# Substitutions in a minibinder against an antibiotic biosynthesis monooxygenase

The target is an antibiotic biosynthesis monooxygenase from a Deltaproteobacteria bacterium.

Target sequence: MANEKAVLFIGANRPIVGREAEAMALWSETGAWLESQQKAGWFARWDGFWLTPHGGDMNSAFTCYGDRAKLDEWRRTDAFEAWVFRASTCLSDLGVIPGVSYAAASETMARRASAVGANR

Starting minibinder: MRRRRYRLRFRFRKGDSRVDVDVAFSDRERARRIRERAREVIREARRGSPSAARSAVRYLRYLKDIGDDR

The two are predicted to dock like this:
């Protein structure tokens, strides 16, 4: 049973002006890279998306689901830093942000609601 | 024998973007690579748009998060 409670959110705004070709190349390679990182055991599942143009700045993101400690360790690896470096040269406002999955957060809220009800 | 730390300091300011990062790593070659990468990101940011400056701030803050400092 794979632990998917923690999230690492990797999001970015539009490419840096003048670096669109580099950003496209990075995007075309990132799927395979994330597959290799999942296969190496850093996280259990990932997904990614591009946002339809909407007048705002947000453009794309990847979400990686796994164990908090493993994701934190992954974020410190040389392979991860190399990817972040490359992304930082061609994507604006890159965020690498730890979080919790909806399921894990919902489970915590459900436990809290039950505890309050039981105390009545 | 004793754990060696290789300290890096990066200061960047452009318009409303600014950051000052002091971080250390225990591996000499990793610290060298990170220094070179950070210098490249800063160099690009100084030549580029406000969006490049924001990316540099984000990258330098990420380096602070992954450092070996205690």
């Amino acid at each position: 049973m794979a632990n998917e409670k923690a999230v690492l959110f990797i999001g970015a705004n539009r490419p840096i002006v003048g670096r669109e070709a580099e950003a496209m190349a990075l995007w075309s390679e990132t799927g395979a890279w994330l597959e290799s990182q999942q296969k190496a055991g850093w996280f259990a599942r990932w997904d990614g998306f591009w946002l339809t143009p909407h007048g705002g700045d947000m453009n794309s993101a990847f979400t990686c689901y796994g164990d908090r400690a493993k994701l934190d360790e992954w974020r410190r690896t040389d392979a991860f830093e190399a990817w972040v470096f490359r992304a930082s040269t061609c994507l604006s406002d890159l965020g690498v942000i730890p979080g919790v999955s909806y399921a894990a957060a919902s489970e915590t809220m459900a436990r809290r609601a039950s505890a309050v009800g039981a105390n009545r | 024998m004793r754990r060696r730390r290789y300290r890096l300091r990066f200061r960047f300011r452009k318009g409303d973007s600014r950051v000052d990062v002091d971080v250390a790593f225990s591996d000499r070659e990793r610290a060298r690579r990170i220094r070179e990468r950070a210098r490249e990101v800063i160099r690009e940011a100084r030549r580029g748009s406000p969006s490049a400056a924001r990316s540099a701030v984000r990258y330098l803050r990420y380096l602070k998060d992954i450092g070996d400092d205690r």

All structures and binding effects described here come from computation, not from experiment.

## Design 1: R30Y/Y59G

R30Y/Y59G is predicted to bind far worse than the starting sequence, which remains the working design. Binder Arg30, in helix 1, originally forms a salt bridge with target Asp78 and a hydrogen bond to the backbone of target Arg76. Binder Tyr59, in helix 2, hydrogen-bonds to target Glu81 and rests against target Val84, Phe85 and Ser88. The variant has no reliable bound structure. Losing either the charge or the ring could be responsible, and glycine also tends to loosen helices.

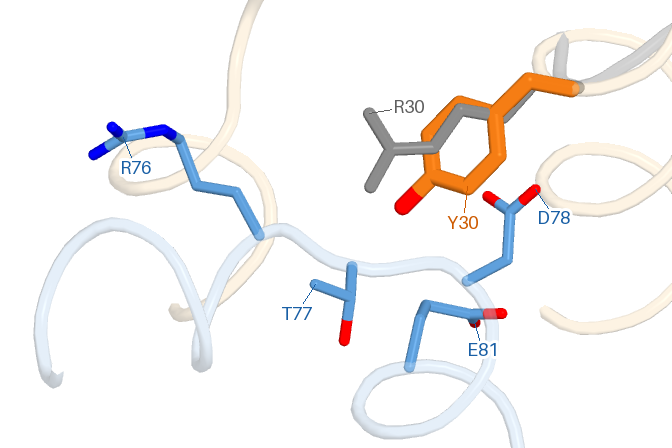
R30Y is overlaid on the earlier pose near target Arg76, Asp78 and Glu81, with the old side chain gray, the new one orange and target residues blue. Here and below, any dashes link polar atoms that lie close in one sampled model; the description keeps to bonds found in a majority of the models.

## Design 2: E40N/Y59D

Predicted affinity falls sharply with E40N/Y59D, and the binder cannot be placed with confidence. In the working design, Glu40 of helix 1 lies against target Phe85, as does the binder's Tyr59. Aspartate at 59 would put a negative charge beside target Glu81 and a largely nonpolar patch. That is a plausible mismatch, although E40N may share the blame.

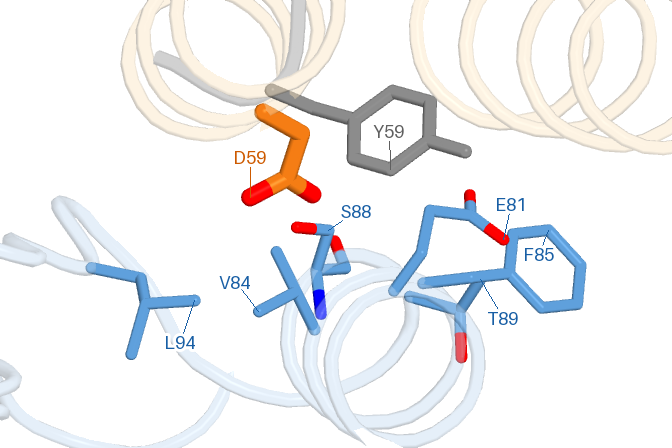
Y59D is superimposed on the earlier pose beside target Glu81, Val84, Phe85 and Ser88.

## Design 3: R30S

The R30S variant is a poorer predicted binder. Where arginine reaches target Asp78 and the backbone of target Arg76, serine makes no lasting contact. This single substitution suggests that length, positive charge or both matter next to this acidic stretch of the target.

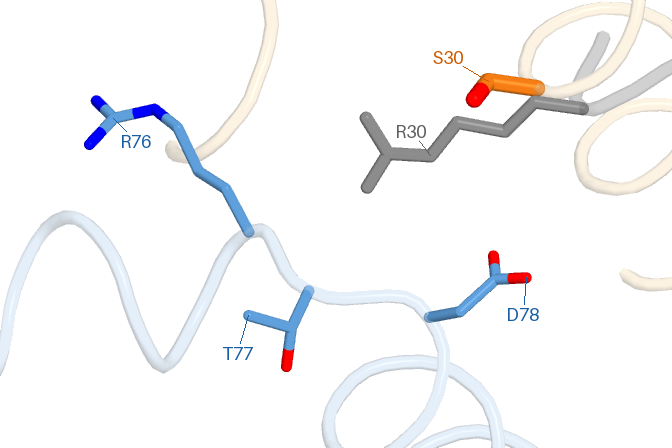
R30S is shown with target Arg76, Thr77 and Asp78.

## Design 4: L63F

L63F, in helix 2, is predicted to be deleterious. Leucine only grazes target Glu81, and phenylalanine finds no stable partner. Elsewhere, binder Arg30 trades its original bonds for a salt bridge with target Glu81 and sits near the positive charge of target Arg76. Binder Arg37 loses its packing against Glu81, while binder Tyr62 gains target Val96. The larger ring may disturb its neighbours, but these mixed changes do not identify a cause.

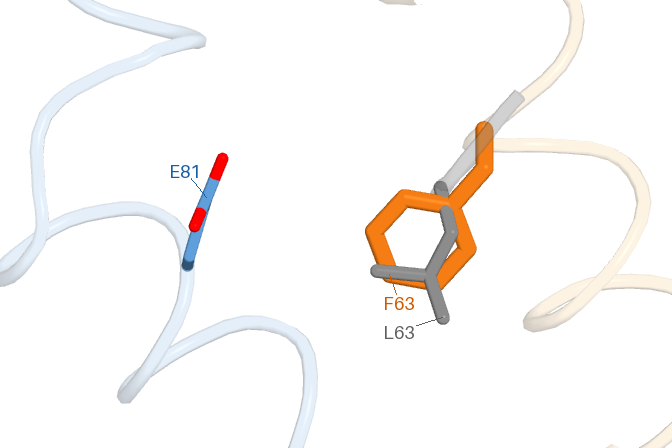
L63F appears beside target Glu81.

## Design 5: R33D

R33D is predicted to be neutral and is not carried forward. Arginine at this helix 1 position forms a salt bridge with target Asp78, whereas aspartate has no persistent contact. Since even a charge reversal is tolerated, the bridge probably contributes little, as is common when water competes for charged groups.

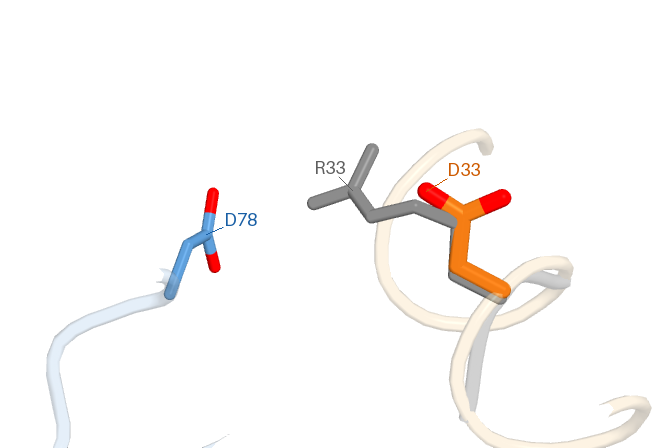
R33D is drawn with target Asp78.

## Design 6: Y59H/Y62M

Y59H/Y62M is far inferior by the score and yields no dependable pose. Both substitutions remove helix 2 tyrosines. Binder Tyr59 covers the patch around target Val84, while binder Tyr62 touches target Phe80, Glu81 and Val84 and hydrogen-bonds to the backbone of target Arg75. A smaller, more polar histidine and a flexible methionine may cover this surface poorly, though their effects cannot be separated.

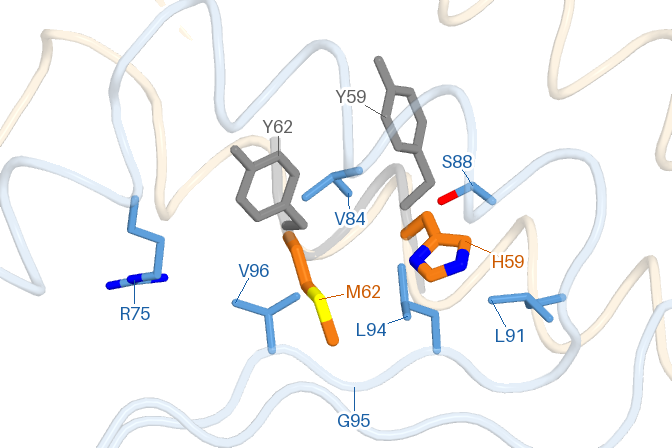
Y59H/Y62M is laid over the earlier pose with target residues including Arg75, Val84, Ser88 and Val96.

## Design 7: R37W

With R37W, predicted affinity rises, and this variant becomes the working design. Arginine in helix 1 lies against target Glu81, Ala82 and Phe85 and forms a salt bridge with Glu81. Tryptophan gives up the bridge but touches the same residues, so a broad, rigid ring seems to suit this patch better than a charge does.

Binder Arg30 also leaves target Asp78 and the Arg76 backbone for Glu81, binder Tyr62 gains target Val96, and binder Arg54 loses its packing against target Asp93. The Arg30 and Tyr62 shifts also accompany L63F, so they are unlikely to explain the gain by themselves.

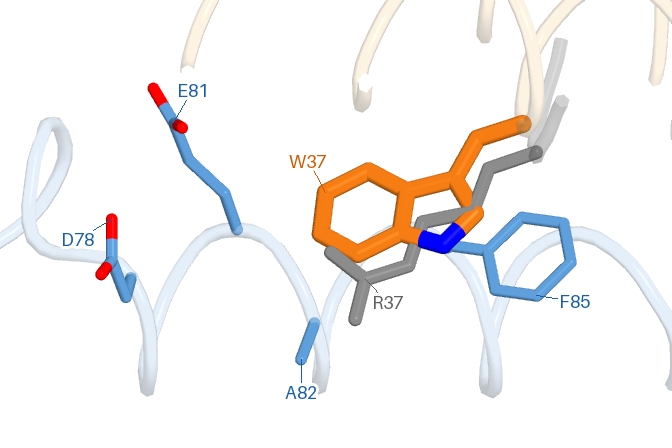
R37W is shown among target Asp78, Glu81, Ala82 and Phe85.

## Design 8: R58L/Y62V

R58L/Y62V is a much poorer predicted binder than the new working design, and its placement is uncertain. Before the change, Arg58 in binder helix 2 leans on target Asp93 and pairs with its charge, while binder Tyr62 covers target Val84 and Val96. Leucine cannot make the salt bridge, and valine has much less reach than tyrosine. Either loss could account for the result.

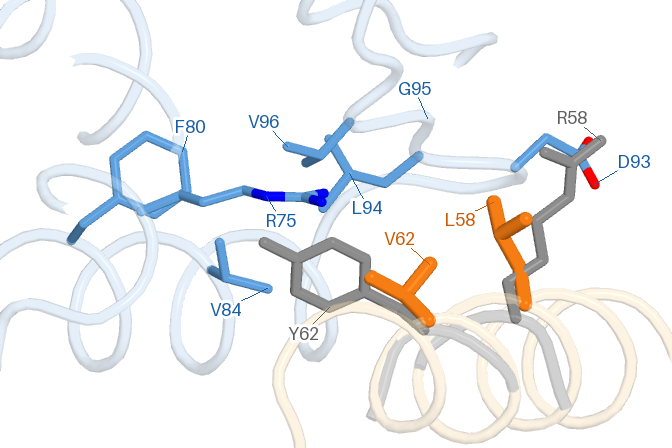
R58L/Y62V is overlaid on the earlier pose near target Val84, Asp93 and Val96.

## Design 9: I34R/D65F

I34R/D65F is predicted to be strongly deleterious. Binder Ile34, in helix 1, only brushes target Glu81, and binder Asp65, in helix 2, hydrogen-bonds through its backbone to target Arg76. The variant has no trustworthy pose, and these modest contacts do not explain so large a drop. Crowding by either larger side chain is one possibility.

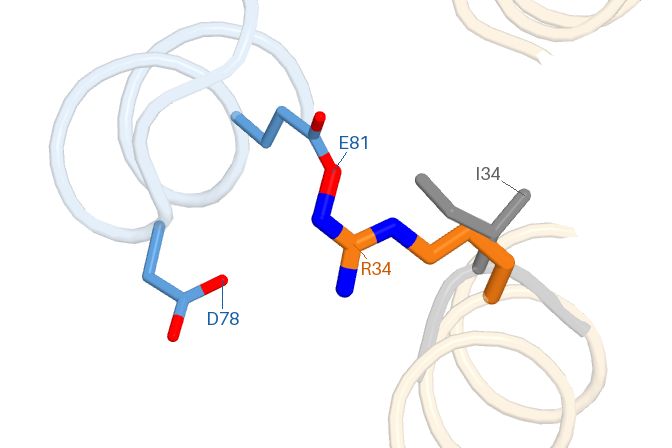
I34R appears with target Asp78 and Glu81.

## Design 10: E40A

E40A leaves predicted affinity about where it is, so the working design keeps Glu40. Alanine rests against target Phe85 just as glutamate does. This suggests that the contact relies on carbon atoms near the binder's backbone and does not need the acidic tip.

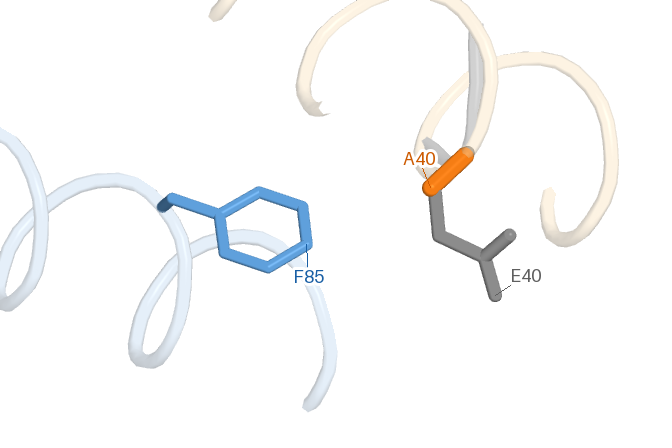
E40A is drawn beside target Phe85.

## Design 11: E40D

E40D is predicted to bind worse. Aspartate still touches target Phe85, so the contacts alone offer no explanation. It holds its charge closer to the backbone and favors helices less than glutamate or alanine does, which may be why this seemingly conservative substitution costs more than E40A.

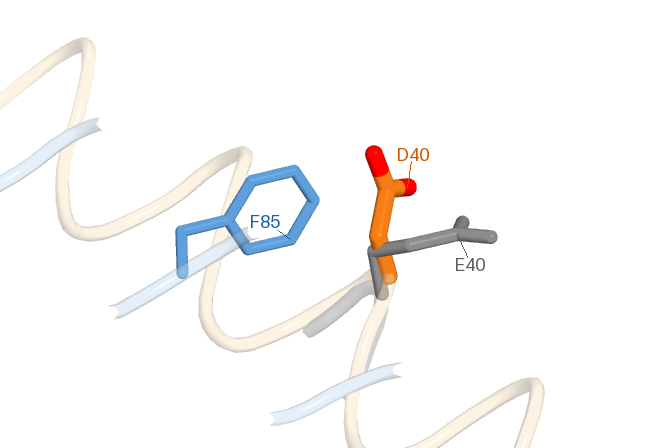
E40D is shown next to target Phe85.

## Design 12: E44L

E44L is predicted to be beneficial and joins R37W in the working design. Glutamate in helix 1 forms a salt bridge with target Arg19, whereas leucine settles against target Thr89. Binder Ser51 also gains a hydrogen bond to the backbone of target Val17. Threonine offers a methyl group for nonpolar packing, and that contact, perhaps helped by the new hydrogen bond, appears to outweigh the lost charge pair.

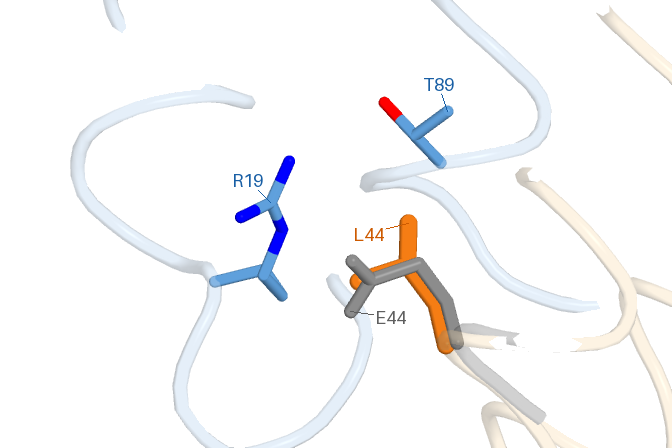
E44L appears with target Arg19 and Thr89.

## Design 13: V41N

Predicted affinity falls with V41N. Valine in helix 1 sits against target Phe85, while asparagine instead hydrogen-bonds to target Ser88, and binder Tyr59 picks up contact with Phe85. An amide must shed water to enter an interface, and the new bond probably fails to repay both that cost and the loss of valine's packing.

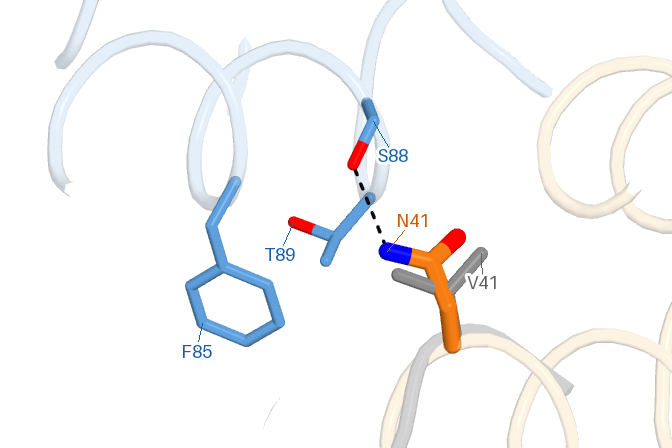
V41N is drawn with target Phe85, Ser88 and Thr89.

## Design 14: D65S

D65S is about equal by the score and is not kept. Serine preserves the bond from the binder's backbone to target Arg76 and adds a hydrogen bond to target Arg75, while binder Tyr59 gains target Phe85. A backbone bond needs no particular side chain, which may explain the tolerance. The added contacts bring no clear predicted benefit.

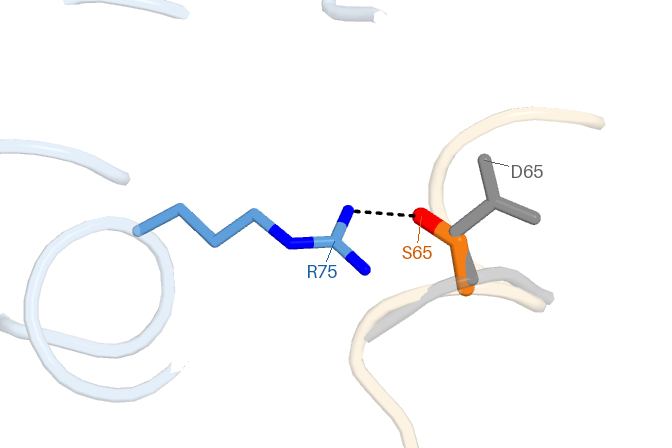
D65S is shown beside target Arg75.

## Design 15: R30L

R30L makes a far poorer predicted binder, with no convincing bound arrangement. In the working design, Arg30 pairs with target Glu81 despite lying near positively charged target Arg76. Leucine would remove that repulsion, but also the salt bridge. Together with R30S, this suggests that the long, positive side chain is favorable on balance.

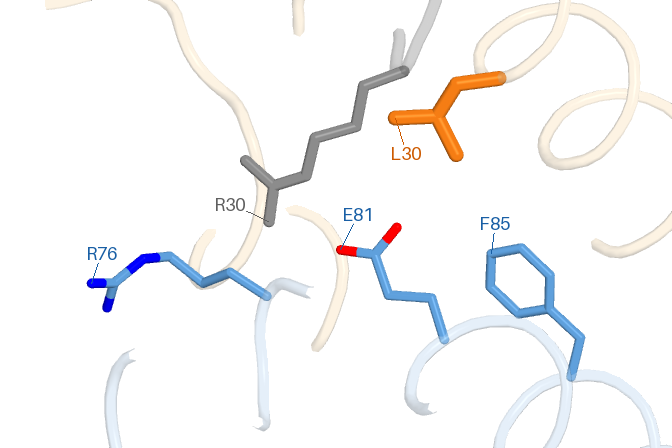
R30L appears with target Arg76, Glu81 and Phe85.

## Design 16: V19A/V41L

V19A/V41L is predicted to bind better, and both substitutions enter the working design. Binder position 19, in strand 2, has no regular target contact as either valine or alanine. At binder position 41, leucine keeps valine's contact with target Phe85 and extends to target Ser88 and Thr89, although binder Ala52 and Ser55 lose their packing against target Ile16. Wider nonpolar coverage is a reasonable explanation and fits the V41N result, but a contribution from V19A cannot be excluded.

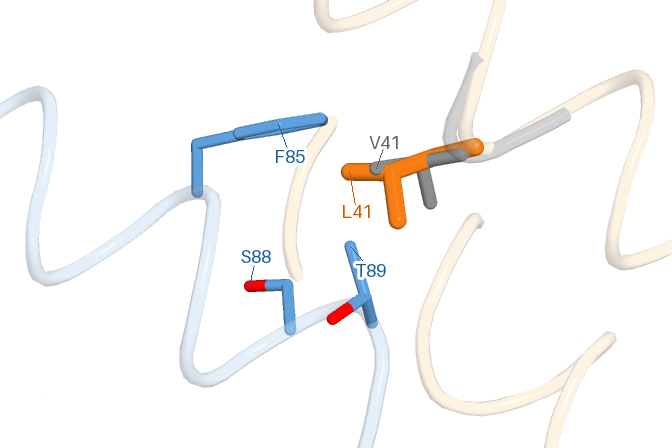
V41L is shown among target Phe85, Ser88 and Thr89.

## Design 17: S55Y

Predicted affinity drops steeply with S55Y. Serine in helix 2 hydrogen-bonds to the target backbone at Ser88 and Leu91, which requires a close approach. Tyrosine carries its hydroxyl at the far end of a bulky ring, so it probably cannot fit or reproduce those bonds. No reliable pose is available to confirm this.

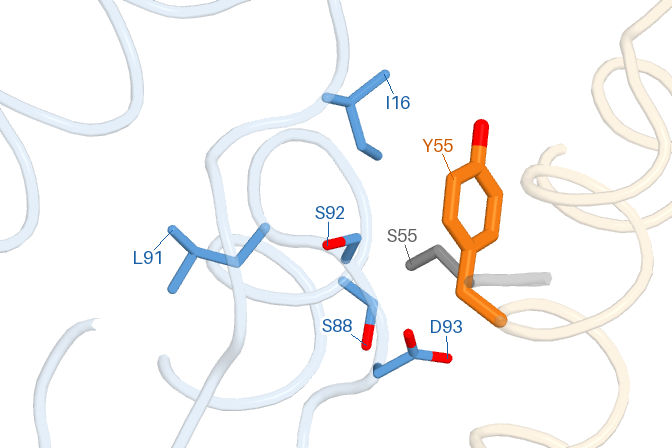
S55Y is superimposed on the earlier pose near target Ile16, Ser88, Leu91 and Asp93.

## Design 18: R18E

R18E is predicted to bind about as well as the working design, which stays unchanged. Neither arginine nor glutamate at this strand 2 position keeps contact with the target, so the charge reversal probably has little to disrupt.

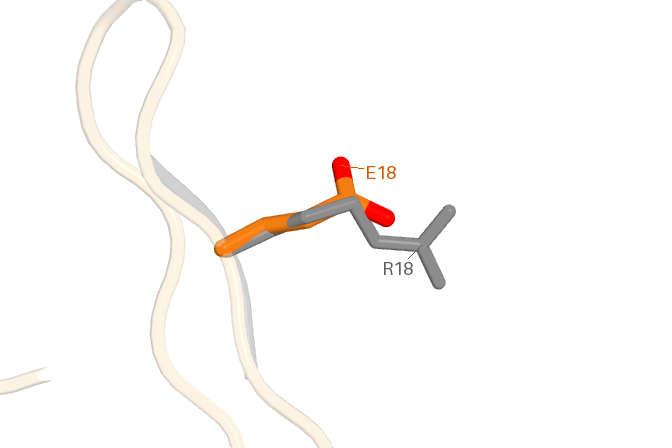
R18E is shown with no target residue close enough to draw.

## Design 19: R5L

The predicted effect of R5L is neutral, and it is not adopted. Position 5 lies in a binder loop, where neither side chain steadily engages the target. Added hydrophobicity presumably offers little without a target surface to cover.

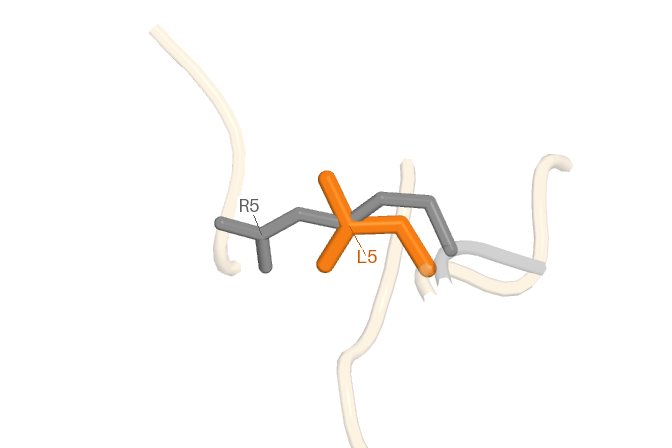
R5L appears without any nearby target residue.

## The final design: V19A/R37W/V41L/E44L

The best design overall is design 16, which carries V19A/R37W/V41L/E44L. It is predicted to bind far better than the starting minibinder, and its interface is modelled with confidence.

Final sequence: MRRRRYRLRFRFRKGDSRADVDVAFSDRERARRIREWARELIRLARRGSPSAARSAVRYLRYLKDIGDDR

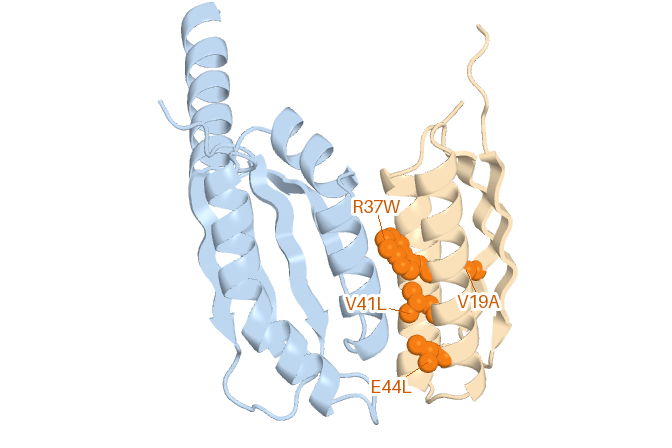
The whole final complex shows the target in pale blue and the binder in pale orange, with the V19A/R37W/V41L/E44L side chains as orange spheres.

## What this target wants from a binder

On binder helix 1, the predictions favor generous nonpolar side chains facing target Ala82, Phe85 and Thr89: tryptophan at 37 and leucine at 44 and 41, the last tested only alongside V19A. Polar asparagine at 41 is disfavored, and position 40 accepts glutamate or alanine more readily than aspartate. Arginine is preferred at 30, within reach of target Asp78 or Glu81, whereas the starting salt bridges from binder positions 33, 37 and 44 appear dispensable.

On helix 2, the predictions favor a small hydrogen-bonding residue at 55, where serine meets the target backbone. They also support keeping binder Tyr59 and Tyr62 over target Val84, Ser88 and Val96, and binder Arg58 beside target Asp93, although the evidence for each comes from paired substitutions. Binder Ser51, Arg54 and Ile66 also contact the target in the model, but their preferences are untested.

The substitutions to avoid, by these predictions, add a bulky ring at binder position 55 or 63, replace Arg30 with a shorter neutral residue, strip away the helix 2 tyrosines, or combine I34R with D65F. Substitutions at binder positions 5 and 18, away from the interface, make little predicted difference.